# Fitting a nanobody to a mixed basic and nonpolar surface

A surface that mixes positive charges with nonpolar side chains sets a binder a double problem: it must cover the greasy groups without burying the charged ones unpaired. Such a site, on a putative single-stranded DNA binding protein from Caulacanthus, was the target for this nanobody.

Target sequence: MNVFIVTCKIISQPRLLRYKKKPLTTVIVLLYNNKTDKPLYHVTASARGKLGAELFHLYKQGDLVIVEGTIEIKKEKIYLNSSYPKNVKTINLKIITIHPTHHILEFKT

Starting nanobody: DVQLVESGGGLVQPGGSLRLSCAYSGSISGIWAMDWYRQAPGKERELVAGIYISRATDADSTNYADSVKGRFTISRDSAKNTVYLQMNSLKPEDTAVYYCNAGTFTDDGDYDYWGQGTQVTVSS

Computed backbone of the complex, before any changes:
Amino acid sequence: MNVFIVTCKIISQPRLLRYKKKPLTTVIVLLYNNKTDKPLYHVTASARGKLGAELFHLYKQGDLVIVEGTIEIKKEKIYLNSSYPKNVKTINLKIITIHPTHHILEFKT
Amino acid sequence: DVQLVESGGGLVQPGGSLRLSCAYSGSISGIWAMDWYRQAPGKERELVAGIYISRATDADSTNYADSVKGRFTISRDSAKNTVYLQMNSLKPEDTAVYYCNAGTFTDDGDYDYWGQGTQVTVSS
Repeated sequence: MNVFIVTCKIISQPRLLRYKKKPLTTVIVLLYNNKTDKPLYHVTASARGKLGAELFHLYKQGDLVIVEGTIEIKKEKIYLNSSYPKNVKTINLKIITIHPTHHILEFKT
Repeated sequence: DVQLVESGGGLVQPGGSLRLSCAYSGSISGIWAMDWYRQAPGKERELVAGIYISRATDADSTNYADSVKGRFTISRDSAKNTVYLQMNSLKPEDTAVYYCNAGTFTDDGDYDYWGQGTQVTVSS
């Protein structure tokens, strides 16, 4: 299991739901590639429990954050006005820790 | 330490309305969610409605049990530290003790704080 620390921009409103009586919060984030020739990616990031509640309670679309987490690749079936499903791969960032970068940005000046 | 006080229960005829209140005390920054549960005699406690509080957006998220969708509305008044459950089109099967339950940051996001409950009776 690979853990990495990455700067993300939150680009959706946090969405909280319950999973096994605990909070689960998801957001869409923009990941910044550390190589200049790789594209930026939009991925779903998720947090559970206290961290899930915190993500929903304290963060919003537009926030720049530092995330420690793991990447999961999930295969899903999608039905488009048809009985014939299309298989797709999705990337999920499982958040371990999250920190705002607001104070760091204020010190740039 | 959060304290919860429910009020607004009572006896009402079928088709009637009640508004339950859950007043909370303690640090408002420590509460991220408030739920209403109910328990009828001889039945398990069930979730009725929940409200999830965002300080970042001022936009709350709500959910409802299928049995109450379209009839019940959860809302909050942060100035009064109160969460409401507006119950319309009440049915005899809504008869239960209603509890509010708070989600705090003192645990792993578990709901640890319960009120004493308020009785709702729907009877002709």

All structures and outcomes came from calculation, and none from laboratory measurement. Numbering is sequential along each chain and follows no antibody scheme.

Initially, binder Trp32 in CDR1 lay against target Leu16, Pro23 and Ala53, while binder Asp35 formed a salt bridge with target Arg18. The CDR2 backbone hydrogen-bonded to target His57, and Phe105 in CDR3 rested on the helix carrying that histidine. Each candidate was built from, and compared with, the best design so far, called the baseline.

## Candidate 1: S54F

The replacement S54F was predicted to weaken binding. Binder Ser54 in CDR2 had touched target Phe56 and hydrogen-bonded to its backbone. A phenyl ring cannot make that bond and may have been too bulky; the variant could not be placed reliably.

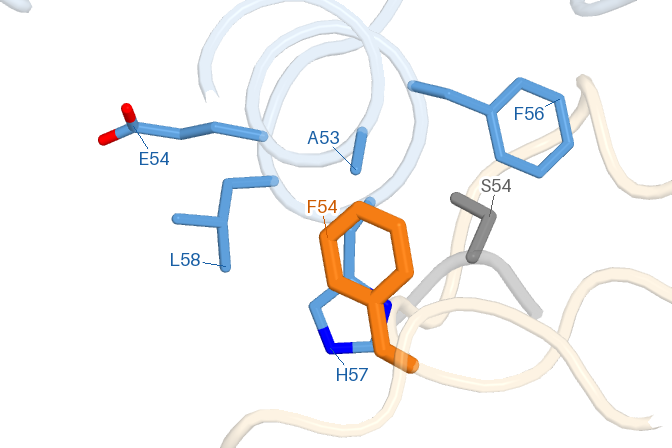
S54F overlaid on the earlier pose, with the old side chain gray, the new one orange, and target residues including Phe56 and His57 blue. Here and below, any dashes link polar atoms that lie close in one sampled model; the text counts only contacts that most of the models share.

## Candidate 2: W32Y

With W32Y, the modelled interaction got much stronger. Binder Tyr32 kept the contacts with target Leu16, Pro23 and Ala53, reached His57 and hydrogen-bonded to Arg18. Binder Ala33 and Asp112 also engaged that arginine, the latter through a salt bridge, and binder Phe105 reached target Leu58. A smaller ring with a polar tip apparently suited this nonpolar patch bordered by charge. This became the baseline.

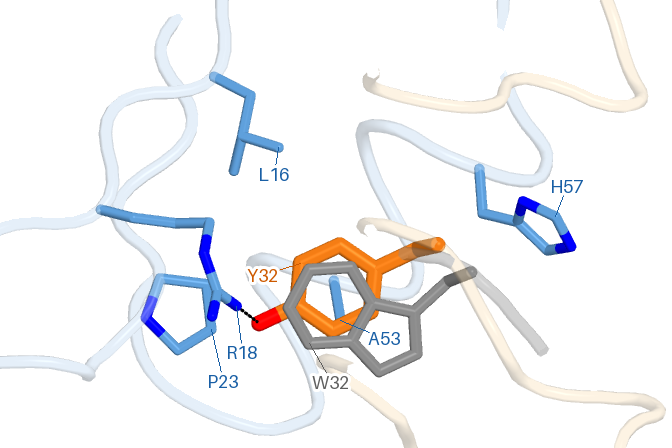
W32Y among target Leu16, Arg18, Pro23, Ala53 and His57.

## Candidate 3: Y32N

Y32N was strongly disfavored by the calculation, which found no dependable binding geometry. Asparagine can form hydrogen bonds, but was probably too short to span target Leu16, Pro23 and Ala53 as the ring had.

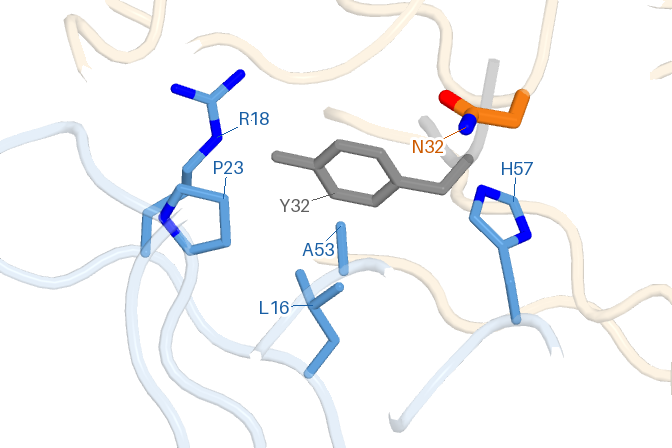
Y32N beside target Leu16, Arg18 and Pro23.

## Candidate 4: Y32E

Predicted affinity was far lower with Y32E, and the binder's placement was uncertain. Although glutamate could in principle pair with target Arg18, it presumably put a charge where the nonpolar patch had been covered by a ring.

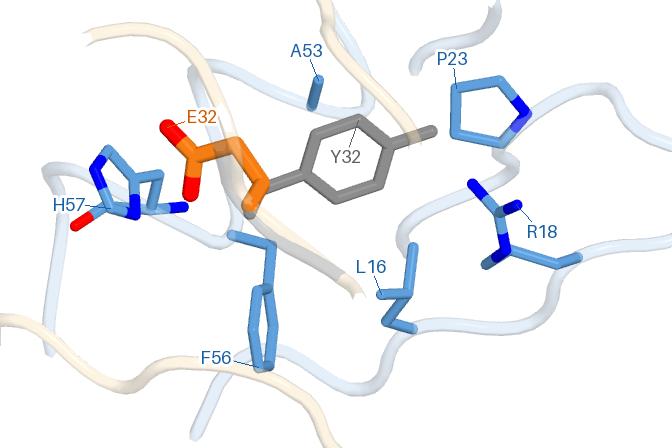
Y32E overlaid on the earlier pose, near target Leu16, Arg18 and Ala53.

## Candidate 5: I31L, Y52W and F105V

Together, I31L, Y52W and F105V made the modelled interaction much weaker. Binder Ile31 had only grazed target His57, whereas binder Tyr52 had covered target Leu16, Arg18 and Phe56, and binder Phe105 the helix. The aromatic positions were therefore the likelier causes, but no reliable complex emerged and no replacement was isolated.

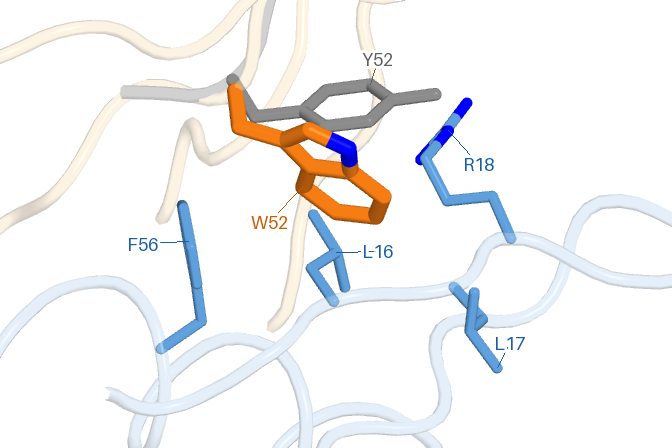
Y52W overlaid on the earlier pose, near target Leu16, Arg18 and Phe56.

## Candidate 6: Y32F and A56M

The pair Y32F and A56M was predicted to weaken binding greatly, leaving no trustworthy arrangement. Binder Phe32 lacked the hydroxyl for bonding to target Arg18, while methionine may have crowded the place of binder Ala56 against target Leu58, Tyr59 and Lys60. Either could have been responsible.

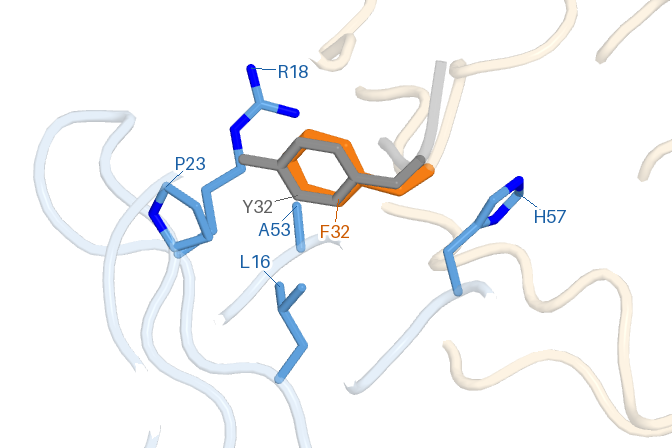
Y32F with target Leu16, Arg18 and His57.

## Candidate 7: T57S, G103L and F105Y

The calculation disfavored the combination of T57S, G103L and F105Y. Binder Ser57 only brushed target Lys60, and binder Tyr105 lost target Leu58. Binder Leu103 pressed against target Arg18, which gained a hydrogen bond to binder Tyr52 but lost its bonds to binder Tyr32 and Asp112. The added bulk may have disturbed the arginine's partnerships.

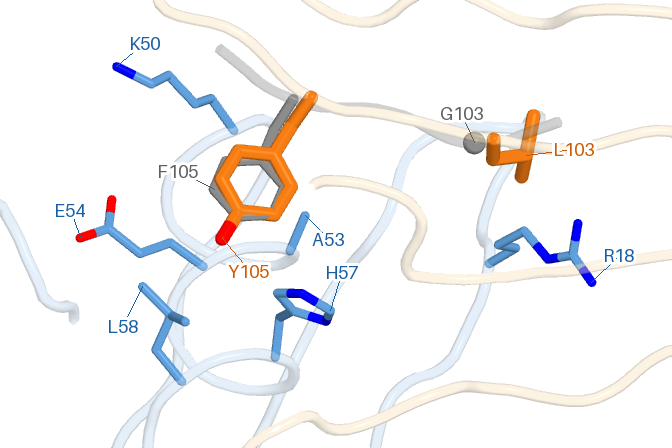
F105Y and G103L with target Arg18, Lys50 and His57.

## Candidate 8: S54T and F105L

With S54T and F105L, predicted affinity was much lower, and no convincing complex formed. Threonine added a branch beside target Phe56, while leucine removed the flat ring lying along target Lys50, Ala53, Glu54, His57 and Leu58. Their effects could not be separated.

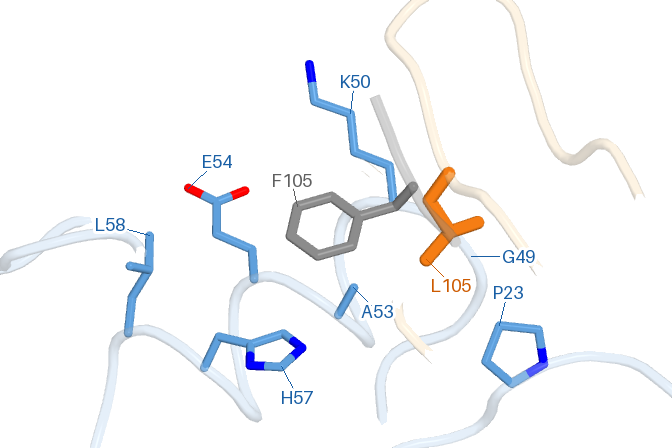
F105L near target Lys50, Ala53, Glu54 and His57.

## Candidate 9: Y32V

Y32V left the modelled interaction far weaker and its geometry unresolved. Valine is nonpolar but has neither tyrosine's reach nor a group to bond with target Arg18, suggesting that hydrophobicity alone was insufficient here.

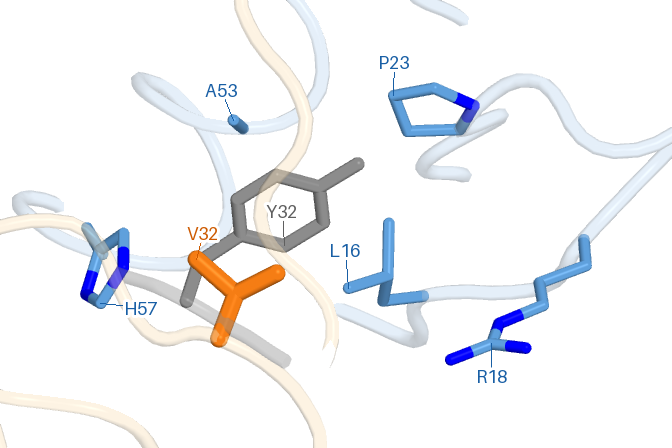
Y32V among target Leu16, Arg18, Pro23 and Ala53.

## Candidate 10: Y32W and D58E

Combining Y32W with D58E was heavily disfavored by the calculation, with no secure placement. Restoring tryptophan undid the gain of candidate 2 and plausibly explained much of the loss. Lengthening binder Asp58, which had touched target Lys108, may have contributed.

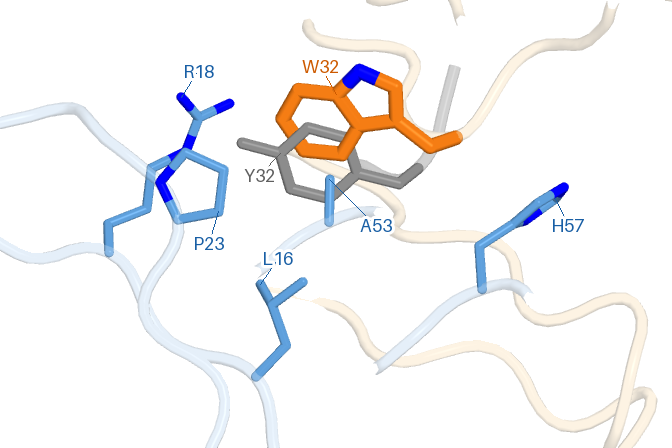
Y32W beside target Leu16, Arg18 and His57.

## Candidate 11: I53L

I53L lowered the predicted affinity. Binder residue 53 kept its backbone hydrogen bond to target His57, and binder Leu47 gained contact with target Arg18. However, binder Tyr32 lost its bond to that arginine and its contacts with target Pro23 and His57. Altered branching in CDR2 seemed to have shifted CDR1.

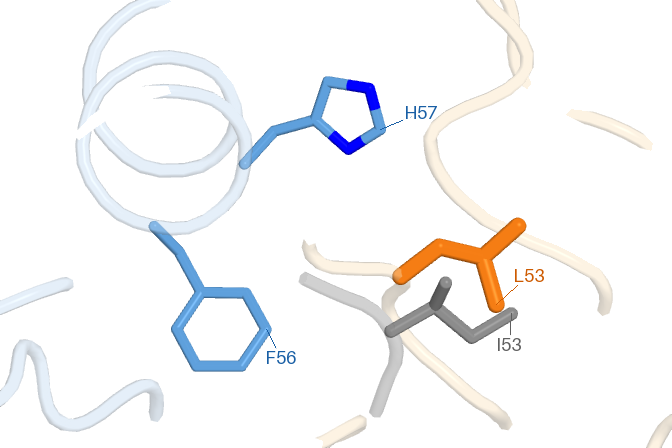
I53L next to target Phe56 and His57.

## Candidate 12: T57N, D108E and D110T

The replacements T57N, D108E and D110T were predicted to strengthen binding. Binder Asn57 stayed against target Lys60 and added a hydrogen bond to the backbone of target Tyr59, while binder Ser54 gained one to that of target His57. In CDR3, residue 108 remained marginal, and Thr110 still touched target Lys50 but gave up the bond to its backbone and the contacts with target Pro23 and Gly49. The CDR2 gains may have outweighed these losses. All three replacements entered the baseline.

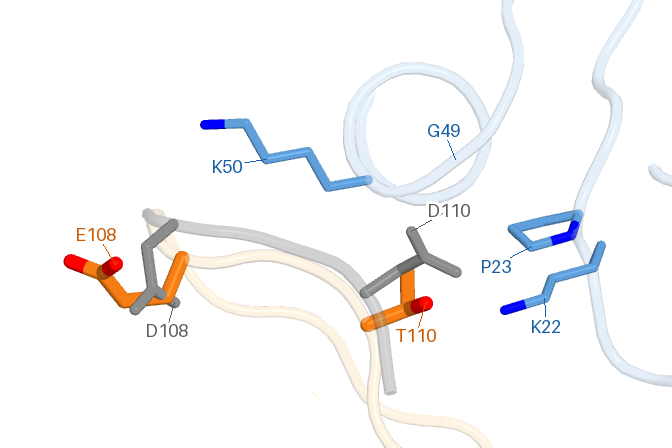
D110T and D108E with target Lys22, Pro23, Gly49 and Lys50.

## Candidate 13: Y52D and G103L

The modelled interaction became much weaker with Y52D and G103L, and no stable placement was found. Aspartate probably could not replace the ring's coverage of target Leu16, Arg18 and Phe56, while leucine added bulk beside the same arginine.

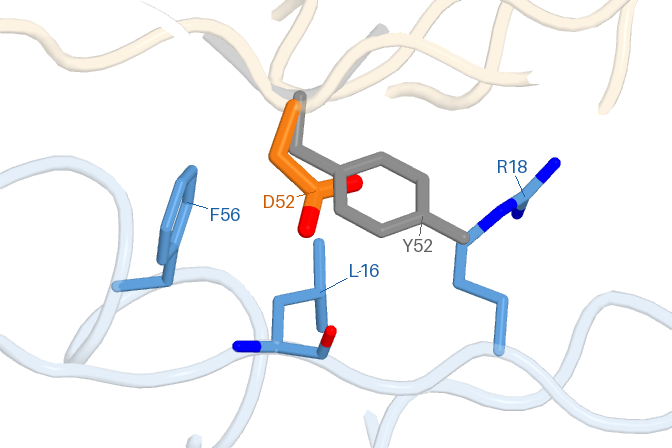
Y52D overlaid on the earlier pose, near target Leu16, Arg18 and Phe56.

## Candidate 14: Y52D and R55K

Pairing Y52D with R55K gave far lower predicted affinity and no dependable complex. Binder Arg55 had made backbone hydrogen bonds with target His57 and Lys108 and leaned on His57 and Phe107. Lysine preserved the charge, making aspartate the more drastic change, although this candidate alone could not assign the cause.

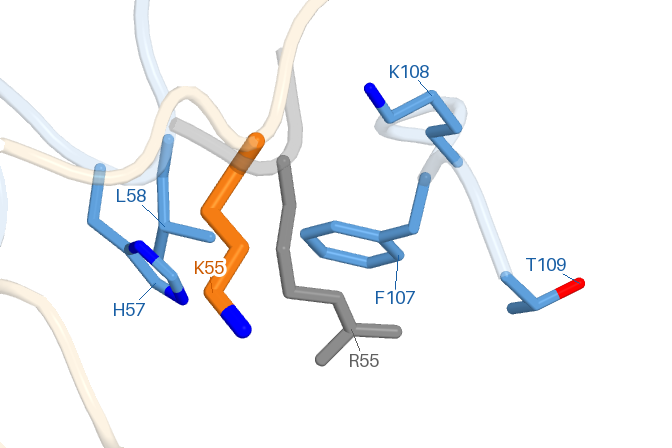
R55K overlaid on the earlier pose, near target His57, Phe107 and Lys108.

## Candidate 15: R55F and D112Q

R55F with D112Q was strongly disfavored by the calculation, and the binder's orientation was uncertain. A rigid ring replaced the flexible arginine beside target His57 and Phe107, and neutral glutamine could not keep the salt bridge from binder Asp112 to target Arg18. Both may have mattered.

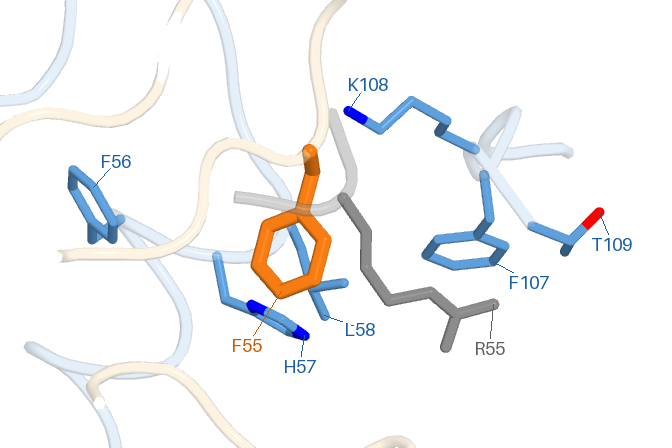
R55F overlaid on the earlier pose, near target His57 and Phe107.

## Candidate 16: Y52D, G103L and F105Y

Y52D, G103L and F105Y together were predicted to weaken binding sharply. They altered both the surroundings of target Arg18 and the ring covering the target helix. Each had appeared in an earlier disfavored combination, and no reliable structure showed which mattered most.

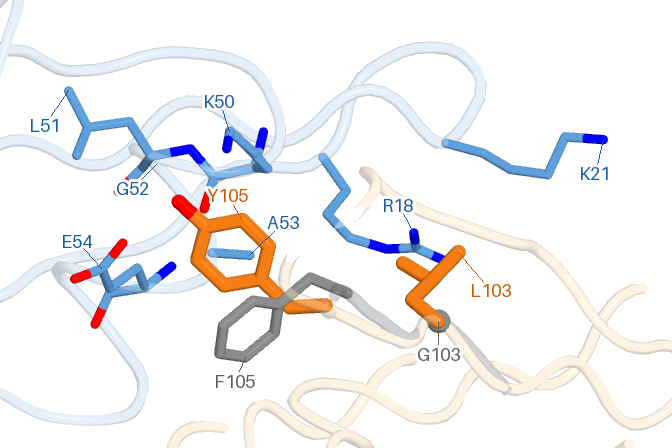
F105Y and G103L overlaid on the earlier pose, near target Arg18, Lys50 and Glu54.

## Candidate 17: D112K

D112K made the modelled interaction far weaker, with no credible binding geometry. Binder Asp112 had paired with target Arg18 and touched target Lys21, so a lysine there probably exchanged attraction for repulsion.

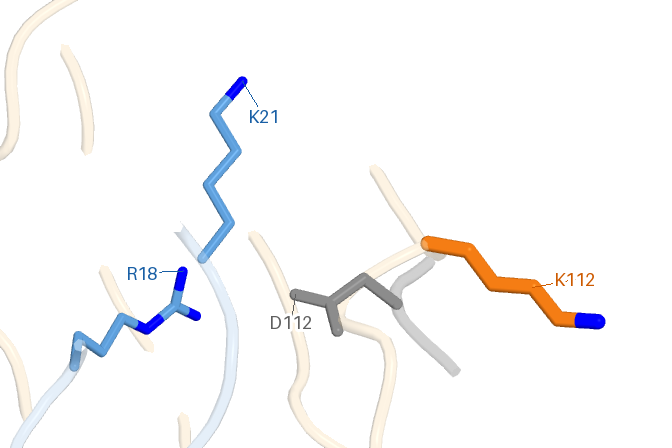
D112K with target Arg18 and Lys21.

## Candidate 18: Y52E and R55K

Predicted affinity was higher with Y52E and R55K, and both were kept. Binder Glu52 retained contact with target Leu16, Arg18 and Phe56 and added a salt bridge to the arginine, from which binder Tyr32 disengaged. Binder Lys55 held target His57 but lost Phe107 and Lys108, and binder Ser54 lost its bond to that histidine.

Candidate 14 differed only in having aspartate at binder position 52. Glutamate's extra methylene probably supplied the reach needed to pair charges while preserving the packing.

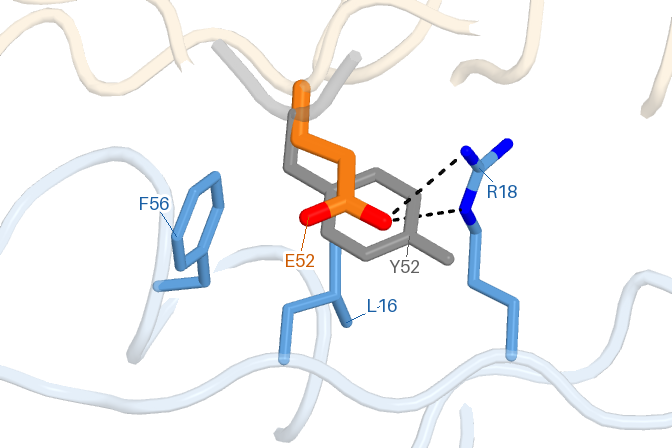
Y52E against target Leu16, Arg18 and Phe56.

## What the target asked of a binder

The best design was candidate 18, which carried W32Y, Y52E, R55K, T57N, D108E and D110T and was predicted to bind far more strongly than the start.

Final sequence: DVQLVESGGGLVQPGGSLRLSCAYSGSISGIYAMDWYRQAPGKERELVAGIEISKANDADSTNYADSVKGRFTISRDSAKNTVYLQMNSLKPEDTAVYYCNAGTFTDEGTYDYWGQGTQVTVSS

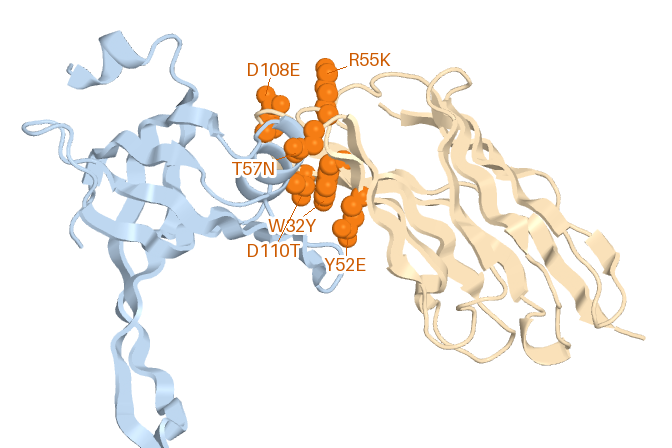
The final complex, with the target pale blue, the binder pale orange and side chains that differ from the start as orange spheres.

The predictions favored tyrosine at binder position 32, covering target Leu16, Pro23, Ala53 and His57. Its hydrogen bond to target Arg18 was absent from the final model, so shape probably mattered too. Around that arginine they favored acidic partners, finally binder Asp35 and Glu52, with Asp112 nearby at target Lys21.

Along the target helix, the favored designs retained binder Phe105, a small, polar Ser54, and backbone hydrogen bonds from binder residues 53, 55 and 56 to target His57. These positions held isoleucine, a flexible basic residue and alanine, respectively.

On the binder, the calculations argued against tryptophan or nonaromatic residues at 32, leucine at 53, phenylalanine at 54 and a positive charge at 112. Aspartate at 52, leucine at 103 and replacements of Phe105 appeared only in disfavored combinations, so the case for avoiding them was less direct.